# Designing a minibinder for a HEPN domain protein

The target is a HEPN domain-containing protein from Euryarchaeota.

Target sequence: MPDKTKWVNEWKQKAENDLRTAEIVLSTENPPTDAICFHAQQCAEKYLKSHLTSRDVNVEKTHDLTRINNVCIGIDPDFKELSDNAELLSGYAVEIRYPGDFIECSIEEAEEAVKMAEAFKYFLLRKLDN

Starting binder sequence: MSLLEQLEKRAKELEELLIYLVDNNKDEDDQEAVAEGVIFFEGVISHLEQEGTVDLDDIIEERFKESQELIKKYSN

Backbone model:
Amino acid sequence: MPDKTKWVNEWKQKAENDLRTAEIVLSTENPPTDAICFHAQQCAEKYLKSHLTSRDVNVEKTHDLTRINNVCIGIDPDFKELSDNAELLSGYAVEIRYPGDFIECSIEEAEEAVKMAEAFKYFLLRKLDN
Amino acid sequence: MSLLEQLEKRAKELEELLIYLVDNNKDEDDQEAVAEGVIFFEGVISHLEQEGTVDLDDIIEERFKESQELIKKYSN
């Protein structure tokens, strides 16, 4: 499907934008940790969705990274490598109803969230071969 | 208008839009997109206030465009 490559690349680009945002925003002494953790989770989510799109798998609209990664494991068992990261980052998945529903996290948790998002990036880039 | 003032104005517009979308049970994908925009702009505002600059110009431009389309969609 010719449009598949376009959507895979769009998911990848949006994931990269989230990671770059999280990394830059983290680079202060008193960073907005809720924004960082959110963008780290979004990065991981979008990378997983890029993979499912590349495999022609429809993804349920969910922010639950464990659930999304389980679908990926069903296709390629190597994705078990990401299970612990998916579980931890899934706690930053946002079902926002009002301003102020954001999850606060420590600076240390924000740093870990970014490292987990990077792990998703590097794993997924190897799988996508581009 | 300064970049900070533009960011603050857009964040406020999206917060008001988010309340409207949630209270009126509008499309959940749009609710999420608006919420994501709020988080993004608030994060950039916080960083810009602390550092005086932010190296995200291309991403900020994209986010302004995307949020403008959401605001326009619900302006009537």

All structures and binding effects here are predicted, not measured.

## E15V and V22Y

Problem: In the binder's first helix, E15 rests against target P99, and V22 against target R97 and Y98. What do valine at 15 and tyrosine at 22 do?

Solution: The variant scores below the starting design and has no reliable pose. Tyrosine may crowd the target loop, but either mutation could be responsible.

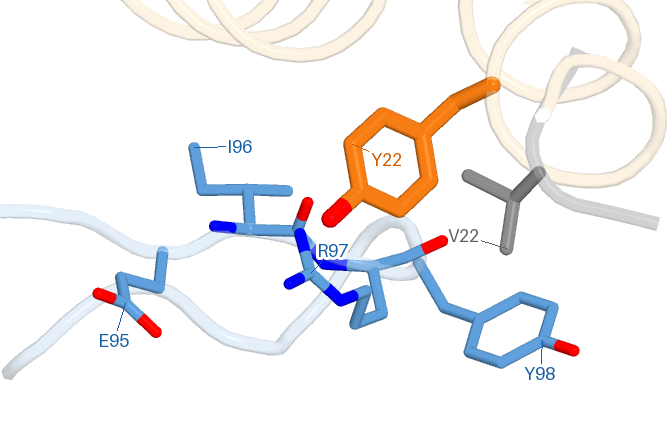
V22Y overlaid on the earlier pose near target R97 and Y98, with the old side chain gray, the new one orange and target residues blue. In every panel, a dashed line is a polar contact in that particular model; the text goes by what most predictions agree on, which may be fewer bonds.

## E36W and E62K

Problem: Binder E36, in the second helix, lies against target F38. E62, in the third, forms a salt bridge with target K14 and a hydrogen bond with N17. How do tryptophan and lysine fare?

Solution: Predicted binding is far weaker, and the pose is uncertain. K62 would face another positive charge, a plausible cost, though tryptophan's bulk may also matter.

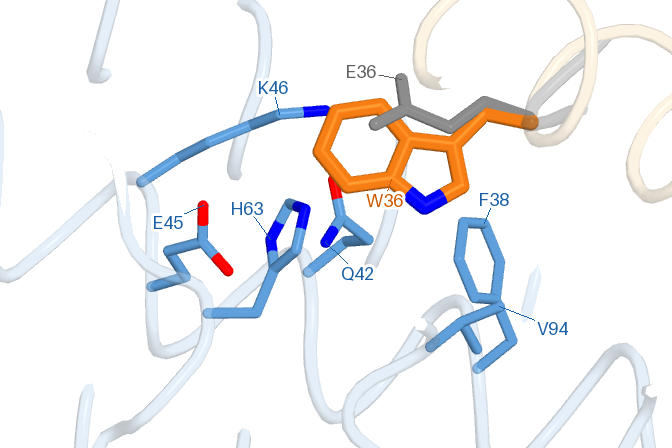
E36W overlaid on the earlier pose near target F38 and K46.

## L56N

Problem: L56, in a binder loop, nestles against target R20, T21 and I24. Can asparagine take its place?

Solution: This variant comes out behind in the prediction, without a dependable pose. A polar amide probably covers this partly nonpolar patch less well than leucine.

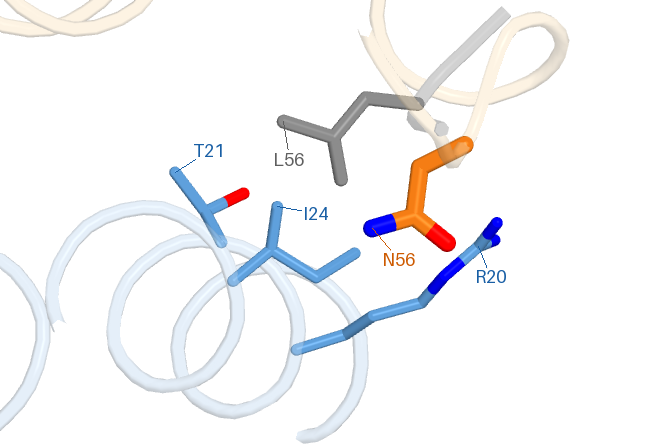
L56N overlaid on the earlier pose near target R20, T21 and I24.

## G43I

Problem: G43, in the binder's second helix, only grazes target V25, P32 and A35. What happens when it becomes isoleucine?

Solution: The score is about level with the running best, which stays. I43 packs against those residues and target H39, but binder I19 and V22 lose their contacts with target R97 to P99. Gain and loss may cancel.

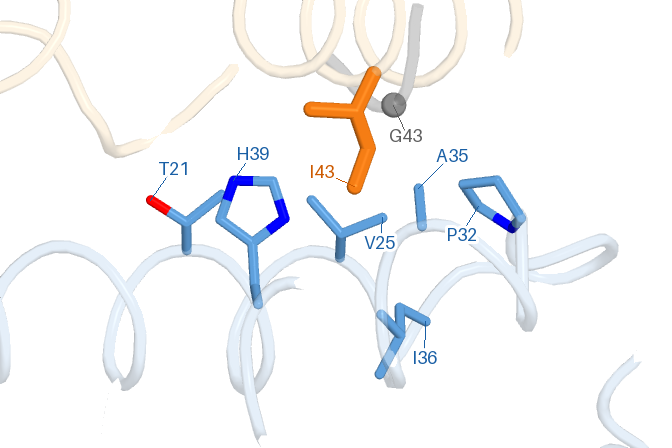
G43I among target V25, P32, A35 and H39.

## E36R and Q50F

Problem: Binder E36 touches target F38. Q50, further along that helix, meets target T28 and N30 and hydrogen-bonds to the N30 backbone. What follows from arginine at 36 and phenylalanine at 50?

Solution: The variant is inferior by the score, and its placement is unresolved. Phenylalanine cannot make that hydrogen bond, and arginine could repel nearby target K46. Either might contribute.

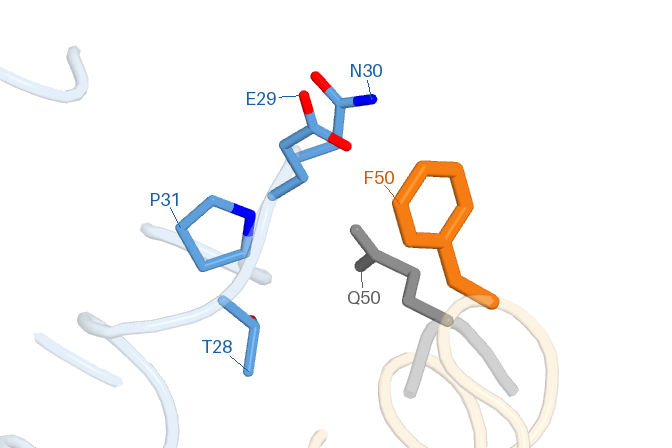
Q50F beside target T28, E29 and N30.

## E15Q and E36K

Problem: Binder E15 contacts target P99, and E36 contacts F38. What if they become glutamine and lysine?

Solution: The variant falls far behind in the prediction, with no trustworthy pose. Losing the acid at 36, near target K46, is a suspect shared with W36 and R36, but each came with another mutation.

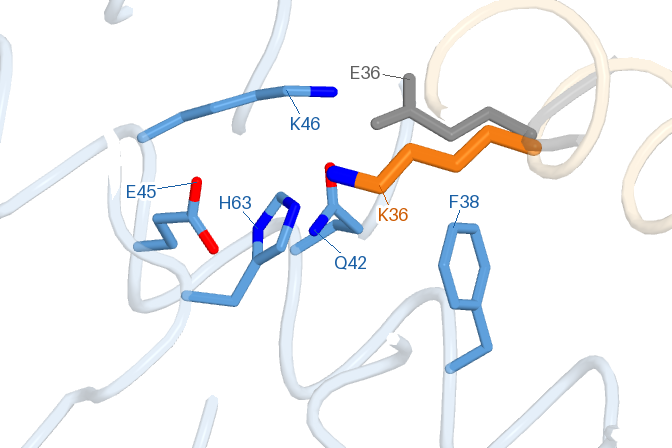
E36K overlaid on the earlier pose near target F38 and K46.

## F40D and G43V

Problem: In the binder's second helix, F40 leans on target T21 and H39, while G43 skims V25, P32 and A35. How do aspartate and valine compare?

Solution: Predicted binding is weaker, and no convincing pose emerges. Aspartate trades a broad ring for a small charge that is probably costly to bury, though this pair alone cannot assign blame.

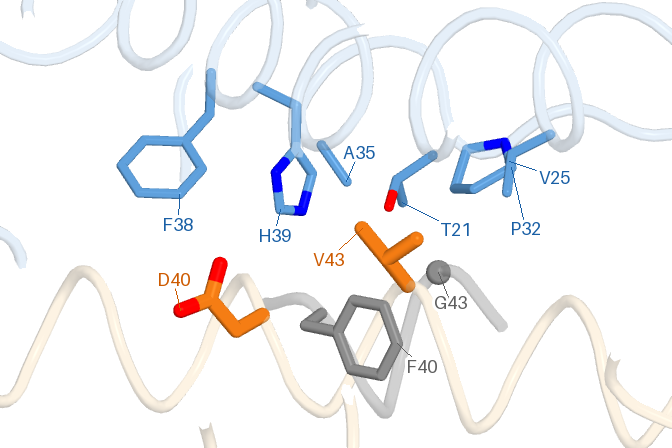
F40D and G43V near target T21, V25 and H39.

## G43V

Problem: Binder G43 hardly reaches target V25, P32 and A35. What does valine do alone?

Solution: The score is essentially unchanged, so glycine stays. V43 meets target V25, while binder S46 leaves P32, H47 loses its hydrogen bond to the I24 backbone, and D55 its salt bridge with R20. Since valine is tolerated, F40D probably caused the previous drop.

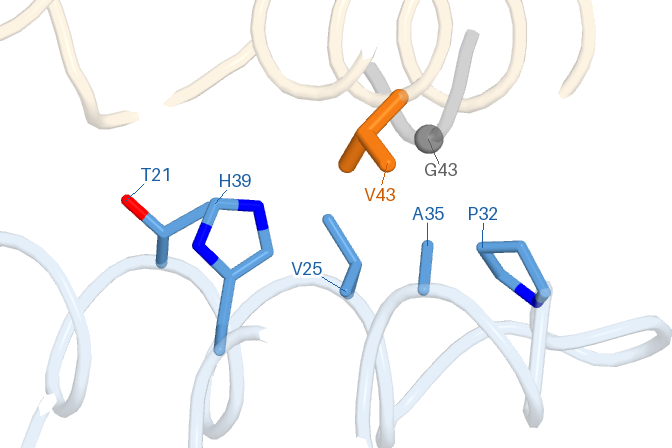
G43V near target V25, P32 and A35.

## L56W and E62Y

Problem: Binder L56 covers target R20, T21 and I24, and E62 pairs with K14 and N17. What is the effect of tryptophan at 56 and tyrosine at 62?

Solution: The variant scores below the running best and cannot be placed reliably. Tryptophan may fit poorly, and tyrosine cannot form the salt bridge; their effects are not separated.

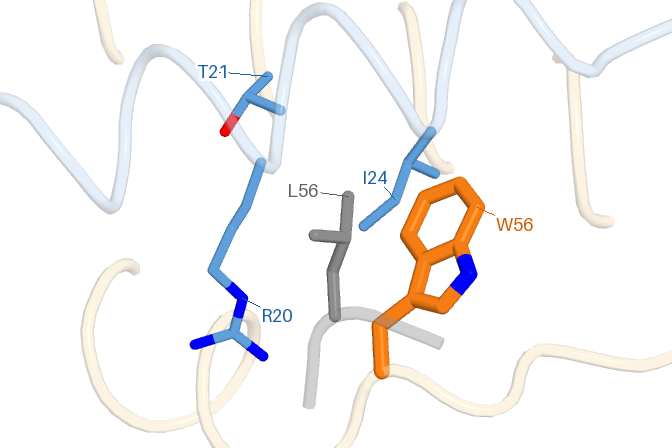
L56W beside target R20, T21 and I24.

## I19V and E42K

Problem: I19, in the binder's first helix, sits against target P99. E42, in the second, just brushes target F102. What do valine and lysine bring?

Solution: Predicted binding is far stronger, and both mutations enter the new running best. V19 only grazes P99 here, and K42 has no lasting target contact. Binder Q50 gains a hydrogen bond to target T28, while D55 loses its salt bridge with R20. These contacts do not explain the size of the gain, and neither mutation can be credited alone.

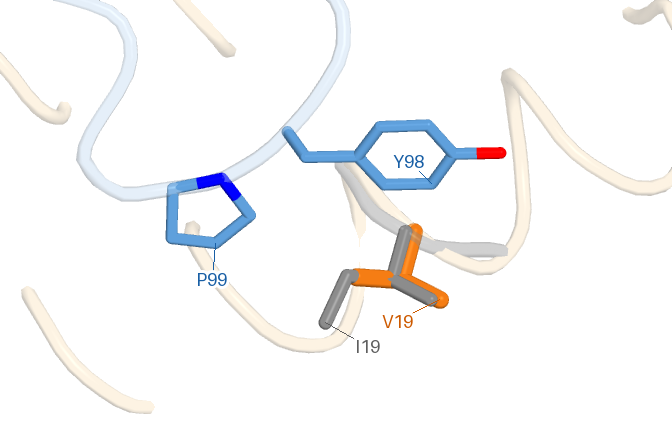
I19V near target Y98 and P99.

## I39L

Problem: I39, in the binder's second helix, packs against target A35, F38, I96 and F102. Does leucine's different branching matter?

Solution: The prediction is roughly a tie, so isoleucine stays. L39 exchanges I96 for target D34. Binder E28 and Q31 reach I96 and V19 reaches Y98, but H47 leaves V25 and Q50 leaves N30. The site seems to accept either nonpolar shape.

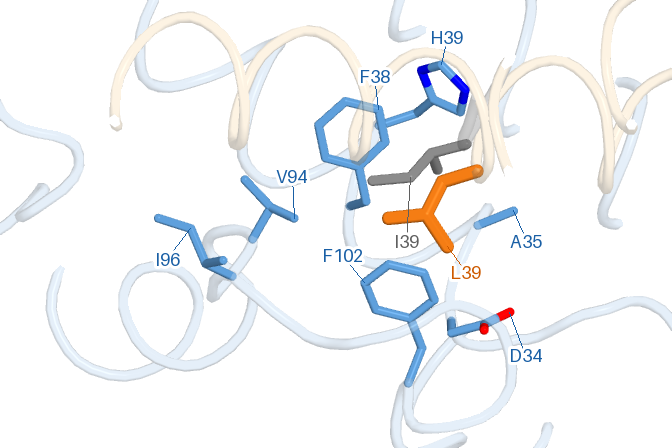
I39L among target D34, A35, F38 and F102.

## R63Y

Problem: R63, in the binder's third helix, forms a salt bridge with target D18 but lies near positively charged K46. How does tyrosine fare?

Solution: It is superior by the score and joins the running best. Y63 makes only glancing contact with target D18 and H39, so relief from repulsion by K46 may outweigh the lost salt bridge.

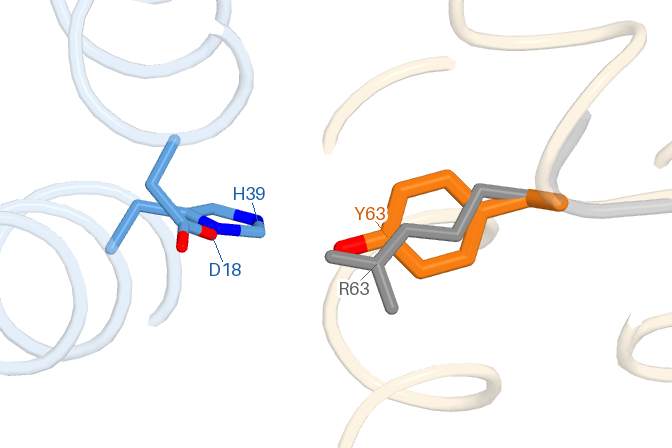
R63Y near target D18 and H39.

## L56F and E62D

Problem: Binder L56 now rests on target T21 and I24, and E62 still engages K14 and N17. What about phenylalanine at 56 and aspartate at 62?

Solution: The variant scores far below the running best. F56 keeps only I24, D62 scarcely reaches N17 and loses K14, and binder H47 loses its hydrogen bond to the I24 backbone. Aspartate appears too short, and the ring may also fit badly.

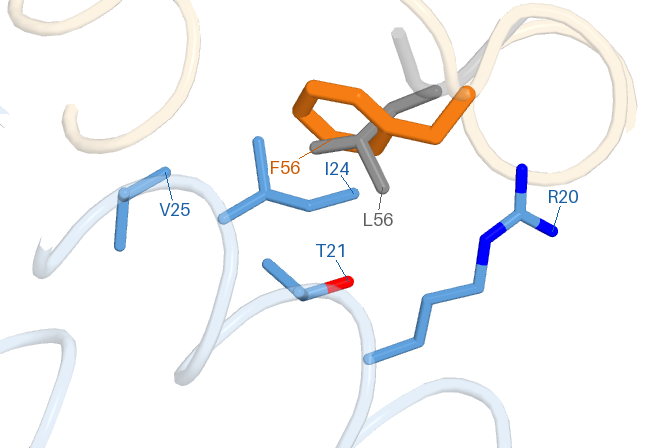
L56F near target T21 and I24.

## V19Y and L56R

Problem: Binder V19 lies against target P99, and L56 against T21 and I24. What happens with tyrosine and arginine?

Solution: Predicted binding is much weaker. Y19 touches both Y98 and P99, while R56 keeps I24 but sits near target R20. Binder D58 loses its salt bridge with R20, I39 leaves I96, and H47 leaves V25. Repulsion and poorer fit at 56 are plausible causes, though Y19 may contribute.

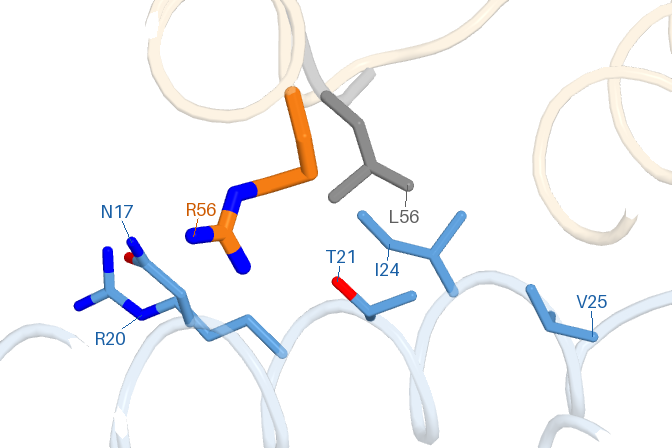
L56R near target R20 and I24.

## A35Q

Problem: A35, in the binder's second helix, now has only marginal contact with target I96. What changes with glutamine?

Solution: The score hardly moves, and alanine stays. Q35 hydrogen-bonds to the backbone of target E95 and R97 and packs against I96, as do binder Q31 and E32. However, V22 leaves R97 and I39 leaves I96, perhaps offsetting the additions.

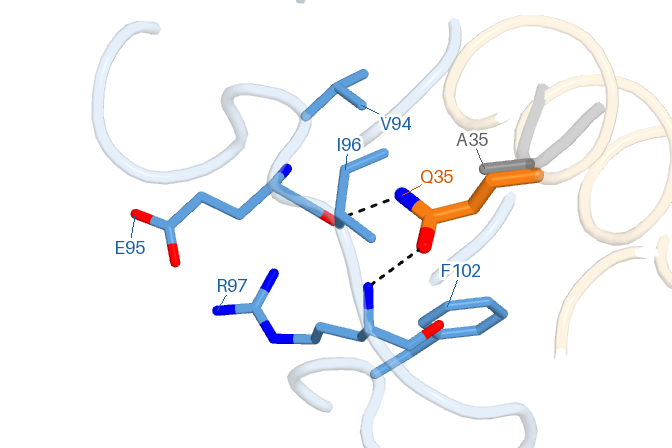
A35Q beside target E95, I96 and R97.

## L56Y

Problem: Binder L56 spans target T21 and I24. How does tyrosine do as the sole mutation?

Solution: It comes out far behind in the prediction. Y56 retains only I24. Binder Q31 gains a hydrogen bond to target R97, but H47 loses V25 and its bond to the I24 backbone, and Q50 loses its bond to T28. Leucine's nonpolar, branched shape seems to fit here in a way no tested replacement does.

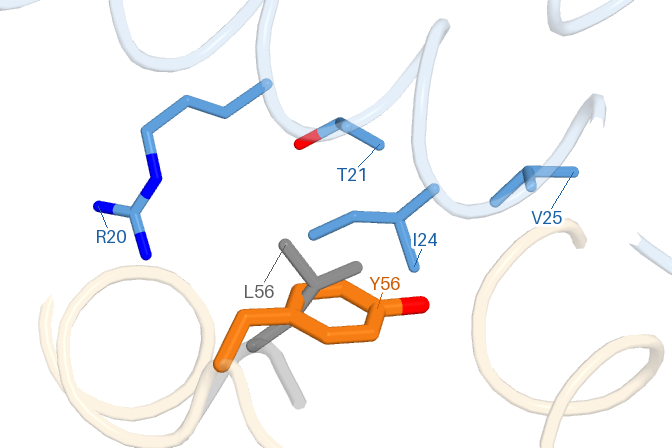
L56Y near target T21, I24 and V25.

## What the target wants

The best design carries I19V, E42K and R63Y. It scores far above the start, with a confidently predicted interface.

Final binder sequence: MSLLEQLEKRAKELEELLVYLVDNNKDEDDQEAVAEGVIFFKGVISHLEQEGTVDLDDIIEEYFKESQELIKKYSN

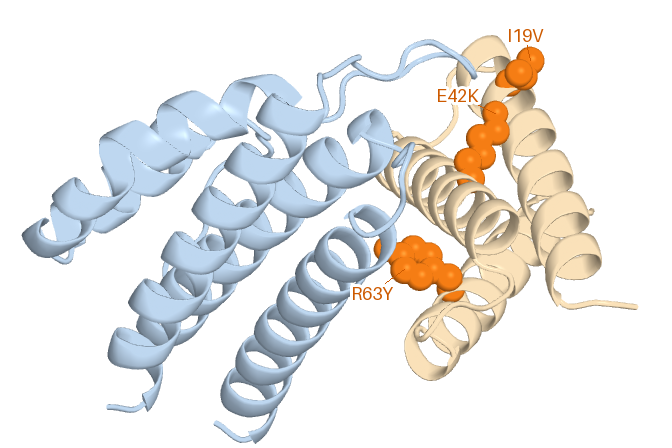
The final complex, with the target pale blue, the binder pale orange and the changed side chains as orange spheres.

The predictions favor nonpolar side chains of the right shape: binder L56 against target T21 and I24, F40 against T21 and H39, and isoleucine or leucine at 39 against A35 and F38. The binder's first helix meets target R97 to P99 through E15, V19, V22 and D23, while H47 and Q50 supply hydrogen bonds to I24, T28 and N30.

Binder acids meet the target's positive charges in the final model: D29 with K61, E36 with K46, D58 with R20, and E62 and E66 with K14. The predictions favor keeping glutamate at 36 and 62, though both were only changed alongside other positions. They also favor tyrosine over arginine at 63, and V19 with K42 as a pair.

The predictions argue against polar or aromatic replacements for L56, aspartate at 40, and positive charges near target K14, R20 or K46. Larger side chains at 35 and 43 add contacts but bring no predicted gain.